# An antibody against Rpo8: questions at the interface

This site mixes greasy side chains with charged ones, so a binder must cover the first kind without stranding the second away from water or a polar partner. The target is Rpo8, a DNA-directed RNA polymerase subunit from Thermoprotei, and the binder is an antibody Fv. All structures and binding effects here come from computation rather than measurement.

Target sequence: MSIKVGPNNVVYEGVVKNVEKSLIPQVLIVTVESPDIKTTFDIHKMLKNFEVNDRVRITISKVRPNFKEGVDLVMKGYIVSKKVGEGIYKLIISLWGFLLIVESKSDAIYNLFDYMDEIYFKVEVI

Starting design: VH: EVQLVESGGVLVKPGGSLKLSCAASGFISSMDLESWVRQTPEKRLEWVATINKKGSPPYYTDDVKGRFTVSRDNARNNLFLQMSHLRSEDTGIYYCSRMVFTEPKRFWGRGTTLTVSS VL: DIQMTQSPTSLSVSVGETVTITCRISENIGFLVAWYQQKEGKSPQLLVYAAFILADGVPSRFSGSGSGTQYSLKINSLQSEDFGNYYCQHMLISSWTFGGGTKVEIK

Predicted starting complex, target first:
């Protein structure tokens, strides 16, 4: 599995490792693990298109991606925070107010996106 | 673009039944969520029910569980609210609303008025 | 149940004044907060979502702020088209709760 970085997007693969209940009713906290990348996001259970142990492809893009209607999860959001510490590059993204956190050992994802950039978050089951 | 038009609101006696409809124009994604929201005579907004196109189980506010059923006709892009055992507290303007996650937009219809009175 | 307490219930203001409406939420729900404007005889319209983000076409005189259990909507230099009712909303898909509303009237 490798990260693919373009001028307007990043694409990487991972495995859904955990799906937990949030303190917010009907909201789940999802953890996707990839080599060198940990992706954690809130999602309402009505929108979930995957199960634990599924392999997924994640796209974070400045441009609206193509997606499979009825199959893919796609949400628009904004970069609300960028942090670096202990060799970890962290992006915090708001998806309609749901949190998405991307933690990477590489600065490739971090450097592509700036504070308050509009982005699309896509999750495909592969 | 997206237009939502509700219909079916009338005067109904307590204990009665009624079906509301919402006709939607434009494309509806399976990611979109459609809801019924009502506004009381006191101008309070109250969420009623939420459904999607892909067949996930609908959600209802506690006050209407067992009495109201939300449904869709996917072929015609119609949203319905089947109501039974109506109470005076159900009186209000019923809006259908659509939340589009790929565009941070929320669309509302014009509303249809239900009056539950003796 | 999540309660949303909105204040003030009403305001009588002149054009050009600055207005602040506050919403207190019984639990911390993160930034899942929206604000709606409803003009007389019209349906509600989304004004602010994700606590801070203006919906498309909303004038910059509107702004959202807050954190935790308290959020505010601010209207800088109120215009004649801004009077109406304002509602805060808890934005969970399956558990929407609205504040009681704030009527903003021209003095």
């Amino acid at each position: 599995m490798s990260i693919k970085v373009g001028p307007n997007n990043v694409v990487y693969e991972g495995v859904v490792k955990n799906v937990e209940k949030s303190l917010i009713p009907q909201v789940l906290i999802v953890t996707v693990e990839s080599p060198d990348i940990k992706t954690t996001f809130d999602i309402h259970k009505m929108l979930k298109n995957f199960e634990v142990n599924d392999r997924v492809r994640i796209t974070i893009s400045k441009v609206r991606p193509n997606f499979k209607e009825g199959v893919d999860l796609v949400m628009k959001g904004y970069i609300v925070s960028k942090k670096v510490g202990e060799g970890i590059y962290k992006l915090i993204i708001s998806l309609w107010g749901f949190l998405l956190i991307v933690e990477s050992k590489s600065d490739a994802i971090y450097n592509l996106f700036d504070y308050m950039d509009e982005i699309y978050f896509k999750v495909e089951v592969i | 673009e997206v237009q939502l038009v509700e219909s079916g609101g009338v005067l109904v006696k307590p204990g009665g039944s009624l079906k509301l409809s919402c006709a939607a124009s434009g494309f509806i994604s399976s990611m979109d969520l459609e809801s019924w929201v009502r506004q009381t005579p006191e101008k309070r907004l109250e969420w009623v029910a939420t459904i999607n196109k892909k067949g996930s189980p609908p959600y209802y506010t506690d006050d209407v569980k067992g009495r109201f059923t939300v449904s869709r006709d996917n072929a015609r892009n119609n949203l319905f609210l089947q109501m039974s055992h109506l109470r005076s507290e159900d009186t209000g303007i019923y809006y259908c609303s659509r939340m589009v996650f790929t565009e941070p937009k929320r669309f509302w219809g014009r509303g249809t008025t239900l009056t539950v009175s003796s | 149940d999540i309660q949303m307490t909105q204040s003030p219930t009403s305001l009588s203001v002149s054009v050009g004044e600055t207005v602040t409406i506050t919403c207190r939420i019984s639990e911390n729900i993160g930034f899942l907060v929206a604000w709606y404007q409803q003009k007389e005889g019209k349906s509600p319209q989304l004004l602010v979502y994700a606590a801070f983000i203006l919906a498309d076409g909303v004038p910059s005189r509107f702004s959202g702020s807050g954190s935790g259990t308290q959020y505010s909507l601010k209207i800088n230099s109120l215009q004649s088209e801004d009077f109406g009712n304002y509602y805060c909303q808890h934005m969970l898909i399956s558990s929407w709760t609205f504040g009681g509303g704030t009527k903003v009237e021209i003095k």

Residues are numbered sequentially along each chain, not by an antibody scheme. Binder residues are marked heavy or light, and unmarked residues belong to the target. Each trial modifies the baseline, the best design up to that point.

## The heavy-chain loops and their polar neighbours

In the model, does heavy S29R/P57V tighten or loosen the complex? Heavy S29 in CDR-H1 hydrogen-bonds to E69, and heavy P57 in CDR-H2 grazes M46. It loosens the complex greatly, and the baseline stays. No reliable pose emerges, so the new contacts are unknown. Arginine might seem a natural partner for glutamate, but its bulk may not fit, or losing the proline may unsettle CDR-H2.

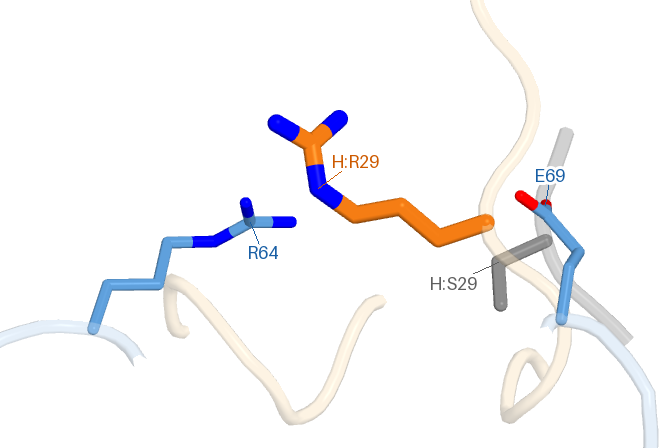
Heavy S29R near target R64 and E69, with the old side chain gray, the new one orange and target residues blue. The close-ups each come from a single predicted structure, whose polar contacts are dashed; the discussion ignores those that don't recur across predictions.

True or false: with heavy T102I/light L92P, predicted binding falls below the baseline's? Heavy T102 in CDR-H3 hydrogen-bonds to R64 and rests on V74, while light L92 in CDR-L3 touches I24. False; the prediction improves, and both substitutions are carried forward. Heavy I102 packs against R64, F67, V74 and Y120, light P92 meets F98, and heavy E103 gains a salt bridge to K76. A largely nonpolar pocket plausibly prefers isoleucine to threonine, though either substitution could be responsible.

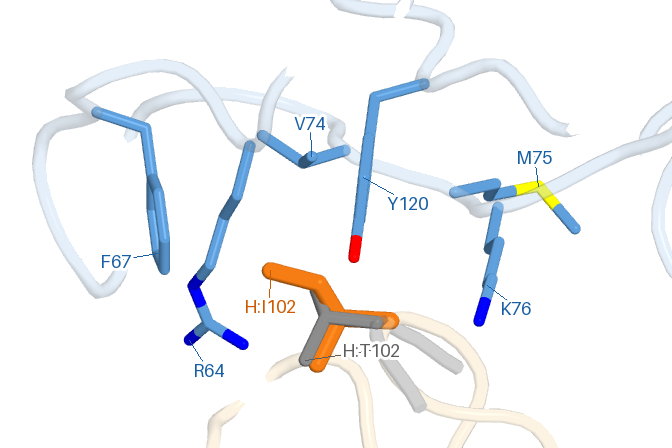
Heavy T102I among target R64, F67, V74, M75, K76 and Y120.

Is the heavy M31N/light F31L variant predicted to bind worse? Heavy M31 lies against L73 and V74, and light F31 in CDR-L1 only brushes G97. No, about equally, so the baseline stands. Heavy N31 keeps L73 and hydrogen-bonds to the D72 backbone, while light L31 remains peripheral. Heavy E103 loses its salt bridges to R64 and K76, which may offset the new bond.

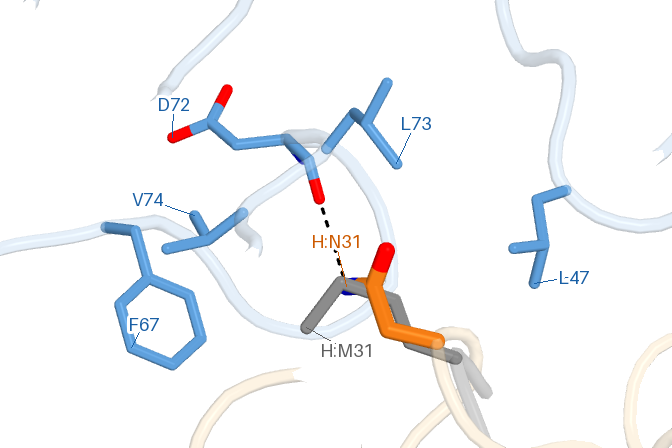
Heavy M31N beside target L47, F67, D72, L73 and V74.

## Around the target's W96 loop

Does heavy P104G/light L32F weaken or strengthen predicted binding? Heavy P104 sits against K76 and W96, and light L32 against G97 and F98. It strengthens binding, and the pair joins the baseline. Heavy G104 makes a backbone hydrogen bond to W96, and light F32 covers S94, G97 and L99. Glycine may free the loop to make that bond, and the ring offers more surface, but their shares cannot be separated.

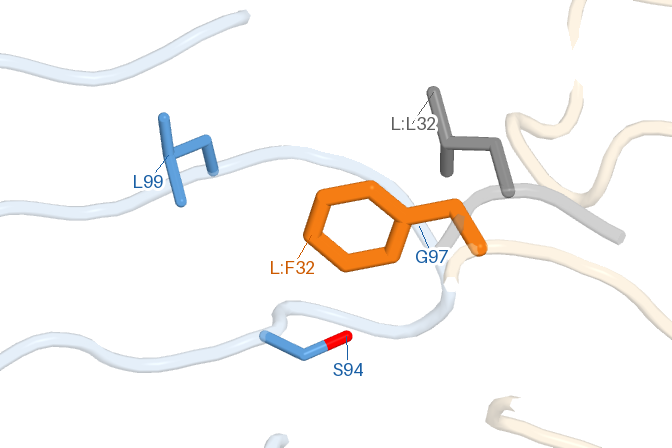
Light L32F near target S94, G97 and L99, with the old binder laid onto the new pose.

Is the modelled complex tighter or looser with heavy F101A/light Y49F? Heavy F101 nestles against L47, M75 and F98 and pairs its backbone with that of K76; light Y49, in the framework, lies on Y78 and W96. It is looser, and the pair is dropped. Heavy A101 keeps only the backbone bond, whereas light F49 keeps both its neighbours. Emptying a hydrophobic pocket is the likelier cost, although the missing hydroxyl could matter too.

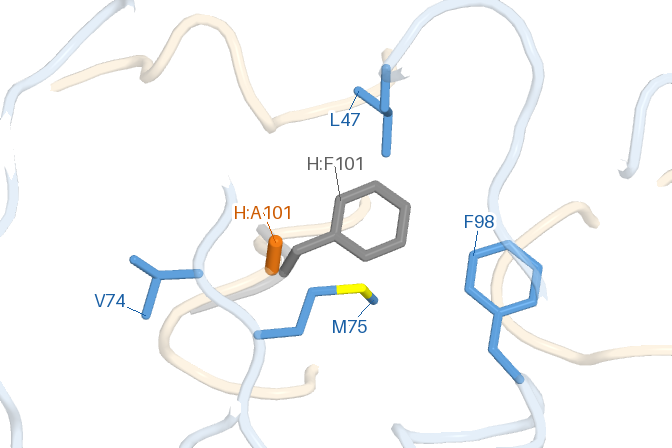
Heavy F101A beside target L47, V74, M75 and F98.

True or false: heavy M99I/light F31L lowers predicted binding? Heavy M99 in CDR-H3 has no consistent target contact at this stage, and light F31 touches V80. False; the variant is expected to bind about as well, and the baseline is unchanged. Heavy I99 reaches W96, while light L31 lets go of V80. One nonpolar contact may simply replace another.

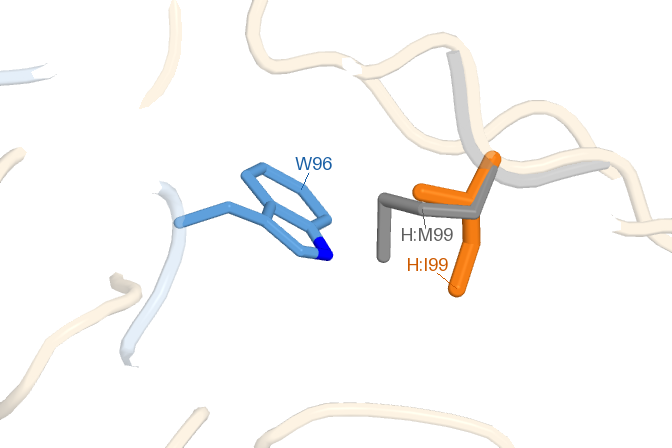
Heavy M99I next to target W96.

Is heavy R106E/light W96Q expected to bind worse? Neither heavy R106 in CDR-H3 nor light W96 in CDR-L3 holds a lasting contact with the target. No, better, and this becomes the baseline. Heavy E106 packs against the target's W96, while light Q96 stays out of contact. Heavy F101 also regains W96, and heavy K54 bonds to the M46 backbone. Removing positive charge may suit a site bearing R64 and K76, or the loops may settle differently; the contacts do not decide it.

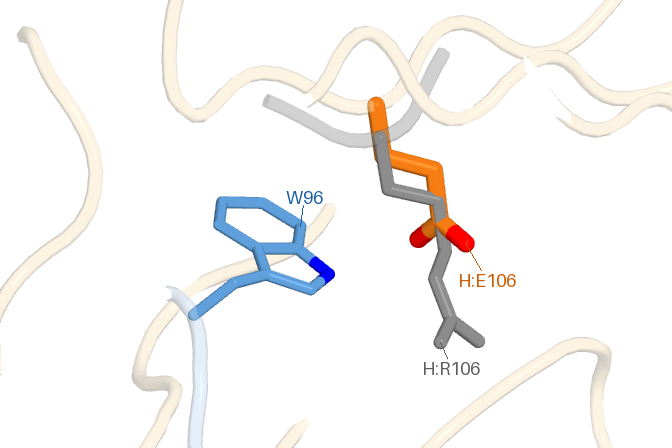
Heavy R106E next to target W96.

Does heavy M31N/M99I weaken or strengthen binding in the model? Heavy M31 now touches F67, L73 and V74, and heavy M99 touches W96. It strengthens binding, and both are kept. Heavy N31 bonds to the D72 backbone while retaining L73, and heavy I99 stays on W96. An amide may suit the exposed backbone, and isoleucine is less floppy than methionine. Each made little difference alongside light F31L on earlier baselines, so context appears to matter.

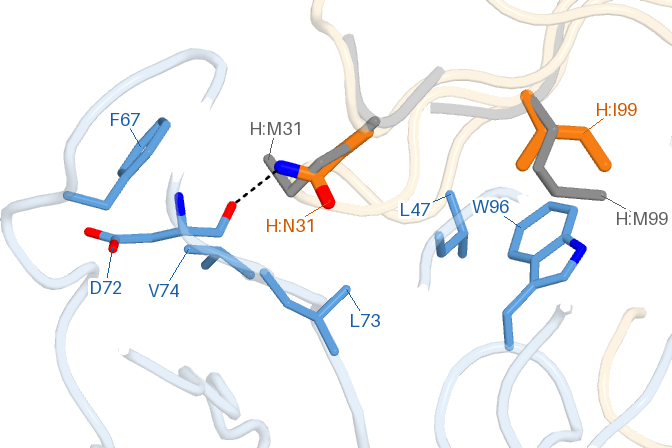
Heavy M31N/M99I with target L47, F67, D72, L73, V74 and W96.

## The M46 helix and the light-chain face

Does heavy N52L/light Y49R tighten or loosen the computed complex? Heavy N52 in CDR-H2 hydrogen-bonds to the M46 backbone, and light Y49 rests on W96. It loosens the complex severely, and neither is adopted. Heavy L52 packs on M46 and L47, and light R49 bonds to Y78 while still touching W96. Despite these contacts, leucine cannot replace the amide's hydrogen bond, and arginine brings charge into an aromatic patch. Either could explain the drop.

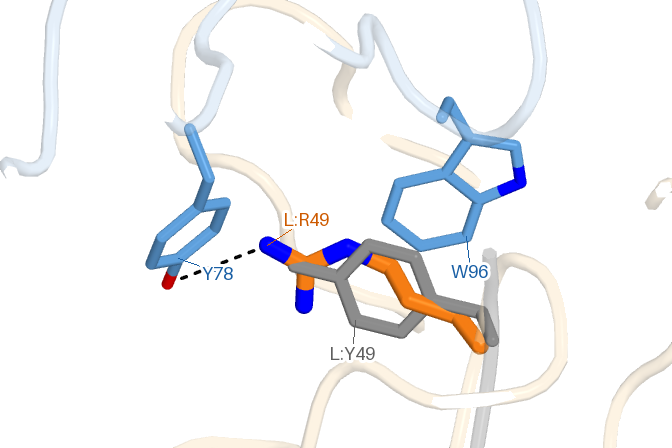
Light Y49R beside target Y78 and W96.

True or false: with heavy S56T/light F32L, the modelled binder no longer matches the baseline? Heavy S56 touches M46, and light F32 spans I24, D42, G97 and F98. False; it does about as well, and the baseline remains. Heavy T56 keeps M46, and light L32 keeps all but D42. Leucine apparently covers enough of this patch, which suggests the ring is dispensable here.

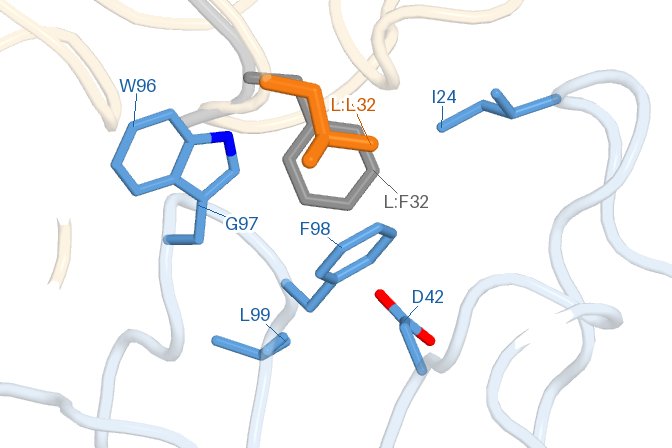
Light F32L among target I24, D42, W96, G97, F98 and L99.

Will light I29V/F32L bind worse, according to the model? Light I29 in CDR-L1 just grazes I24, and light F32 contacts I24, D42, G97 and F98. No, about equally, so nothing is carried forward. Light V29 still grazes I24, and light L32 again gives up only D42. Trimming one carbon from so marginal a contact probably costs little.

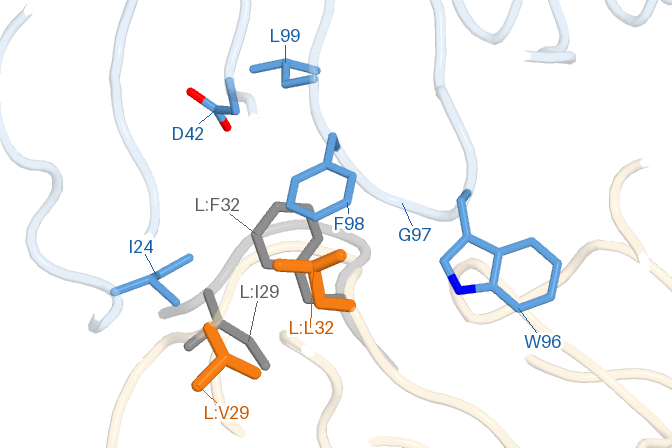
Light I29V/F32L with target I24, D42, W96, G97, F98 and L99.

Does heavy S56T/light F31L weaken or strengthen expected binding? Heavy S56 sits on M46, and light F31 skims V80 and G97. Neither; the prediction is steady, and so is the baseline. Heavy T56 stays on M46, and light L31 skims V80, S94 and G97. Both positions seem to tolerate conservative changes.

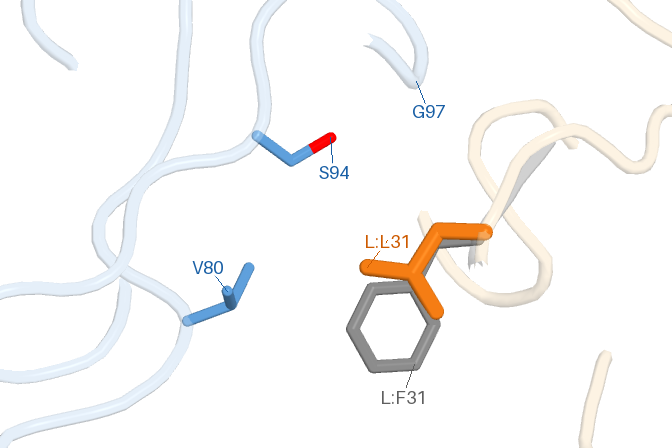
Light F31L near target V80, S94 and G97.

## CDR-H3 and the surrounding loops

In the model, does heavy I99L/E103R tighten or loosen the complex? Heavy I99 packs against W96, while heavy E103 forms a salt bridge with R64 and a backbone hydrogen bond to K76. It loosens the complex greatly, and the pair is discarded. The pose is too uncertain to give contacts. Arginine would face two positive side chains, so repulsion is plausible, but the leucine may also contribute.

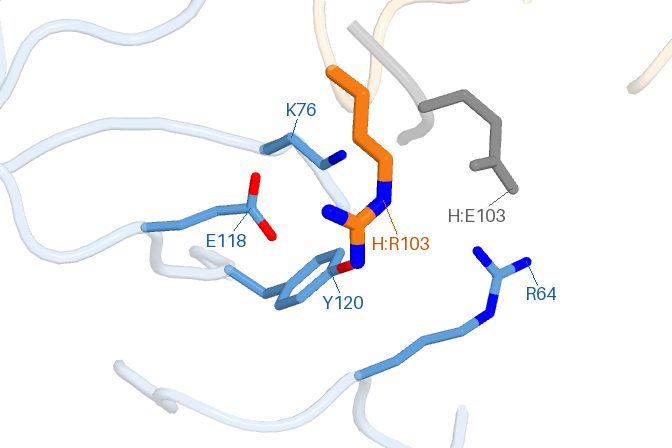
Heavy E103R near target R64, K76, E118 and Y120, with the variant laid onto the baseline's pose.

True or false: heavy I28S/light S94Y is predicted to bind less well? Heavy I28 has only a glancing contact with E69; light S94 hydrogen-bonds to H44 and the P25 backbone and touches Q26. False; it fares about the same, leaving the baseline in place. Heavy S28 stays marginal, and light Y94 makes no persistent contact. Heavy Y59 picks up H44 and M46, perhaps compensating for the lost bonds.

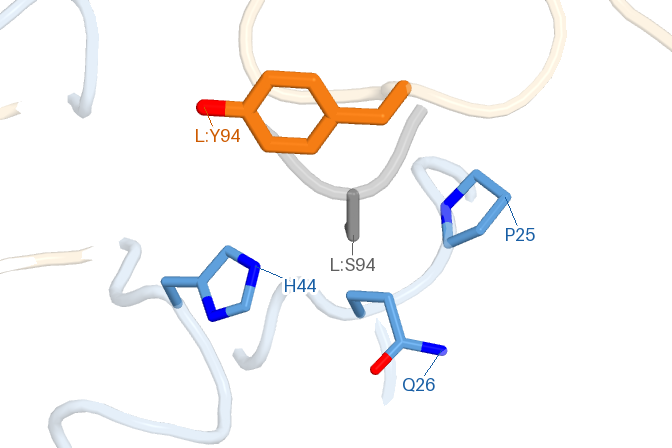
Light S94Y near target P25, Q26 and H44.

Is the heavy I28P/I99L variant going to bind worse in the model? Heavy I28 brushes E69, and heavy I99 lies against W96. Yes, far worse, and the baseline holds. The new residues keep those contacts, but heavy F27 and heavy S29 lose E69, so proline may distort CDR-H1. Heavy I99L has now appeared in two large losses, which casts suspicion on leucine's shape without isolating it.

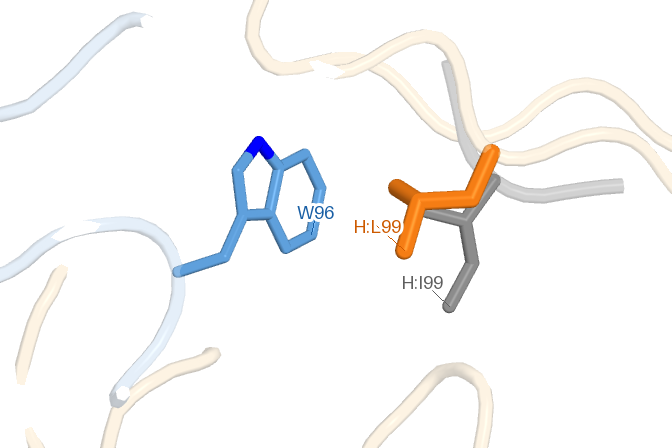
Heavy I99L next to target W96.

Does heavy Y59N/light F32L weaken or strengthen computed binding? Heavy Y59 in CDR-H2 leans on Q26, and light F32 on I24, D42, G97 and F98. Neither; binding is about level, and the baseline is retained. Heavy N59 hydrogen-bonds to Q26 and touches M46, while light L32 loses only D42. A small amide seems to serve this polar edge as well as a ring.

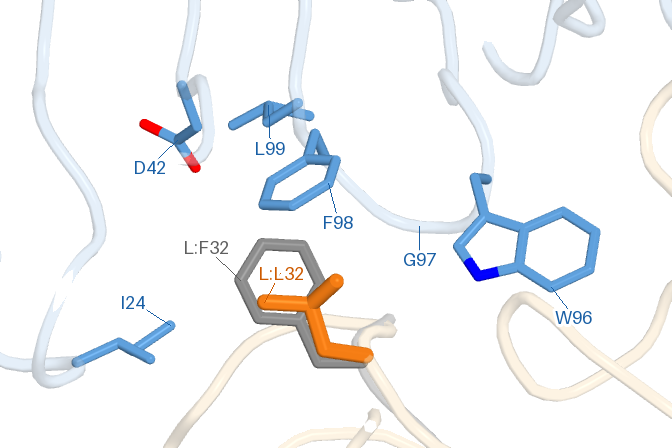
Light F32L beside target I24, D42, W96, G97, F98 and L99.

## What this target wants from a binder

The best design carries heavy M31N/M99I/T102I/P104G/R106E and light L32F/L92P/W96Q. It is predicted to bind far better than the starting design, with a confidently modelled interface.

Its sequence: VH: EVQLVESGGVLVKPGGSLKLSCAASGFISSNDLESWVRQTPEKRLEWVATINKKGSPPYYTDDVKGRFTVSRDNARNNLFLQMSHLRSEDTGIYYCSRIVFIEGKEFWGRGTTLTVSS VL: DIQMTQSPTSLSVSVGETVTITCRISENIGFFVAWYQQKEGKSPQLLVYAAFILADGVPSRFSGSGSGTQYSLKINSLQSEDFGNYYCQHMPISSQTFGGGTKVEIK

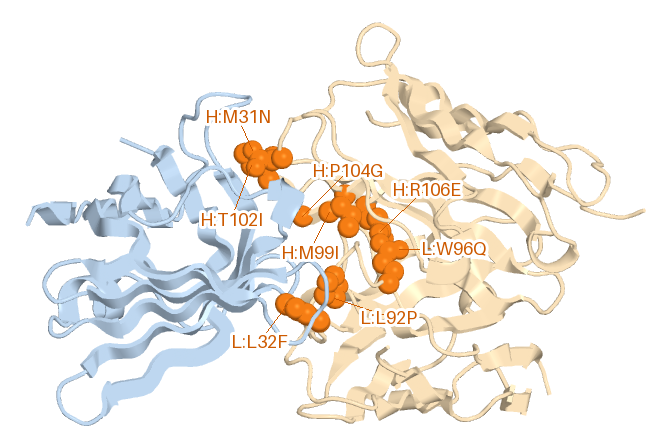
The whole final complex, with the target pale blue, the binder pale orange and side chains that differ from the start as orange spheres.

Because substitutions came in pairs, the preferences at single positions are inferences. The predictions favor a hydrophobic CDR-H3 core: an aromatic ring at heavy 101 against L47, M75, W96 and F98, and isoleucine at heavy 102 between F67, V74 and Y120. The target's W96 is enclosed by heavy I99 and E106 together with light L46, Y49 and M91. Glycine at heavy 104, proline at light 92 and glutamine at light 96 accompany predicted gains, and light 32 accepts either phenylalanine or leucine.

Around that core, the predictions favor well-placed polar groups: glutamate at heavy 103 facing R64, serine at heavy 29 facing E69, and asparagines at heavy 31 and 52 for the D72 and M46 backbones. Heavy 56 and 59 and light 29, 31 and 94 tolerate the changes tried. They argue against shrinking heavy 101 to alanine, placing arginine at heavy 29, heavy 103 or light 49, and using leucine at heavy 52 or 99 or proline at heavy 28.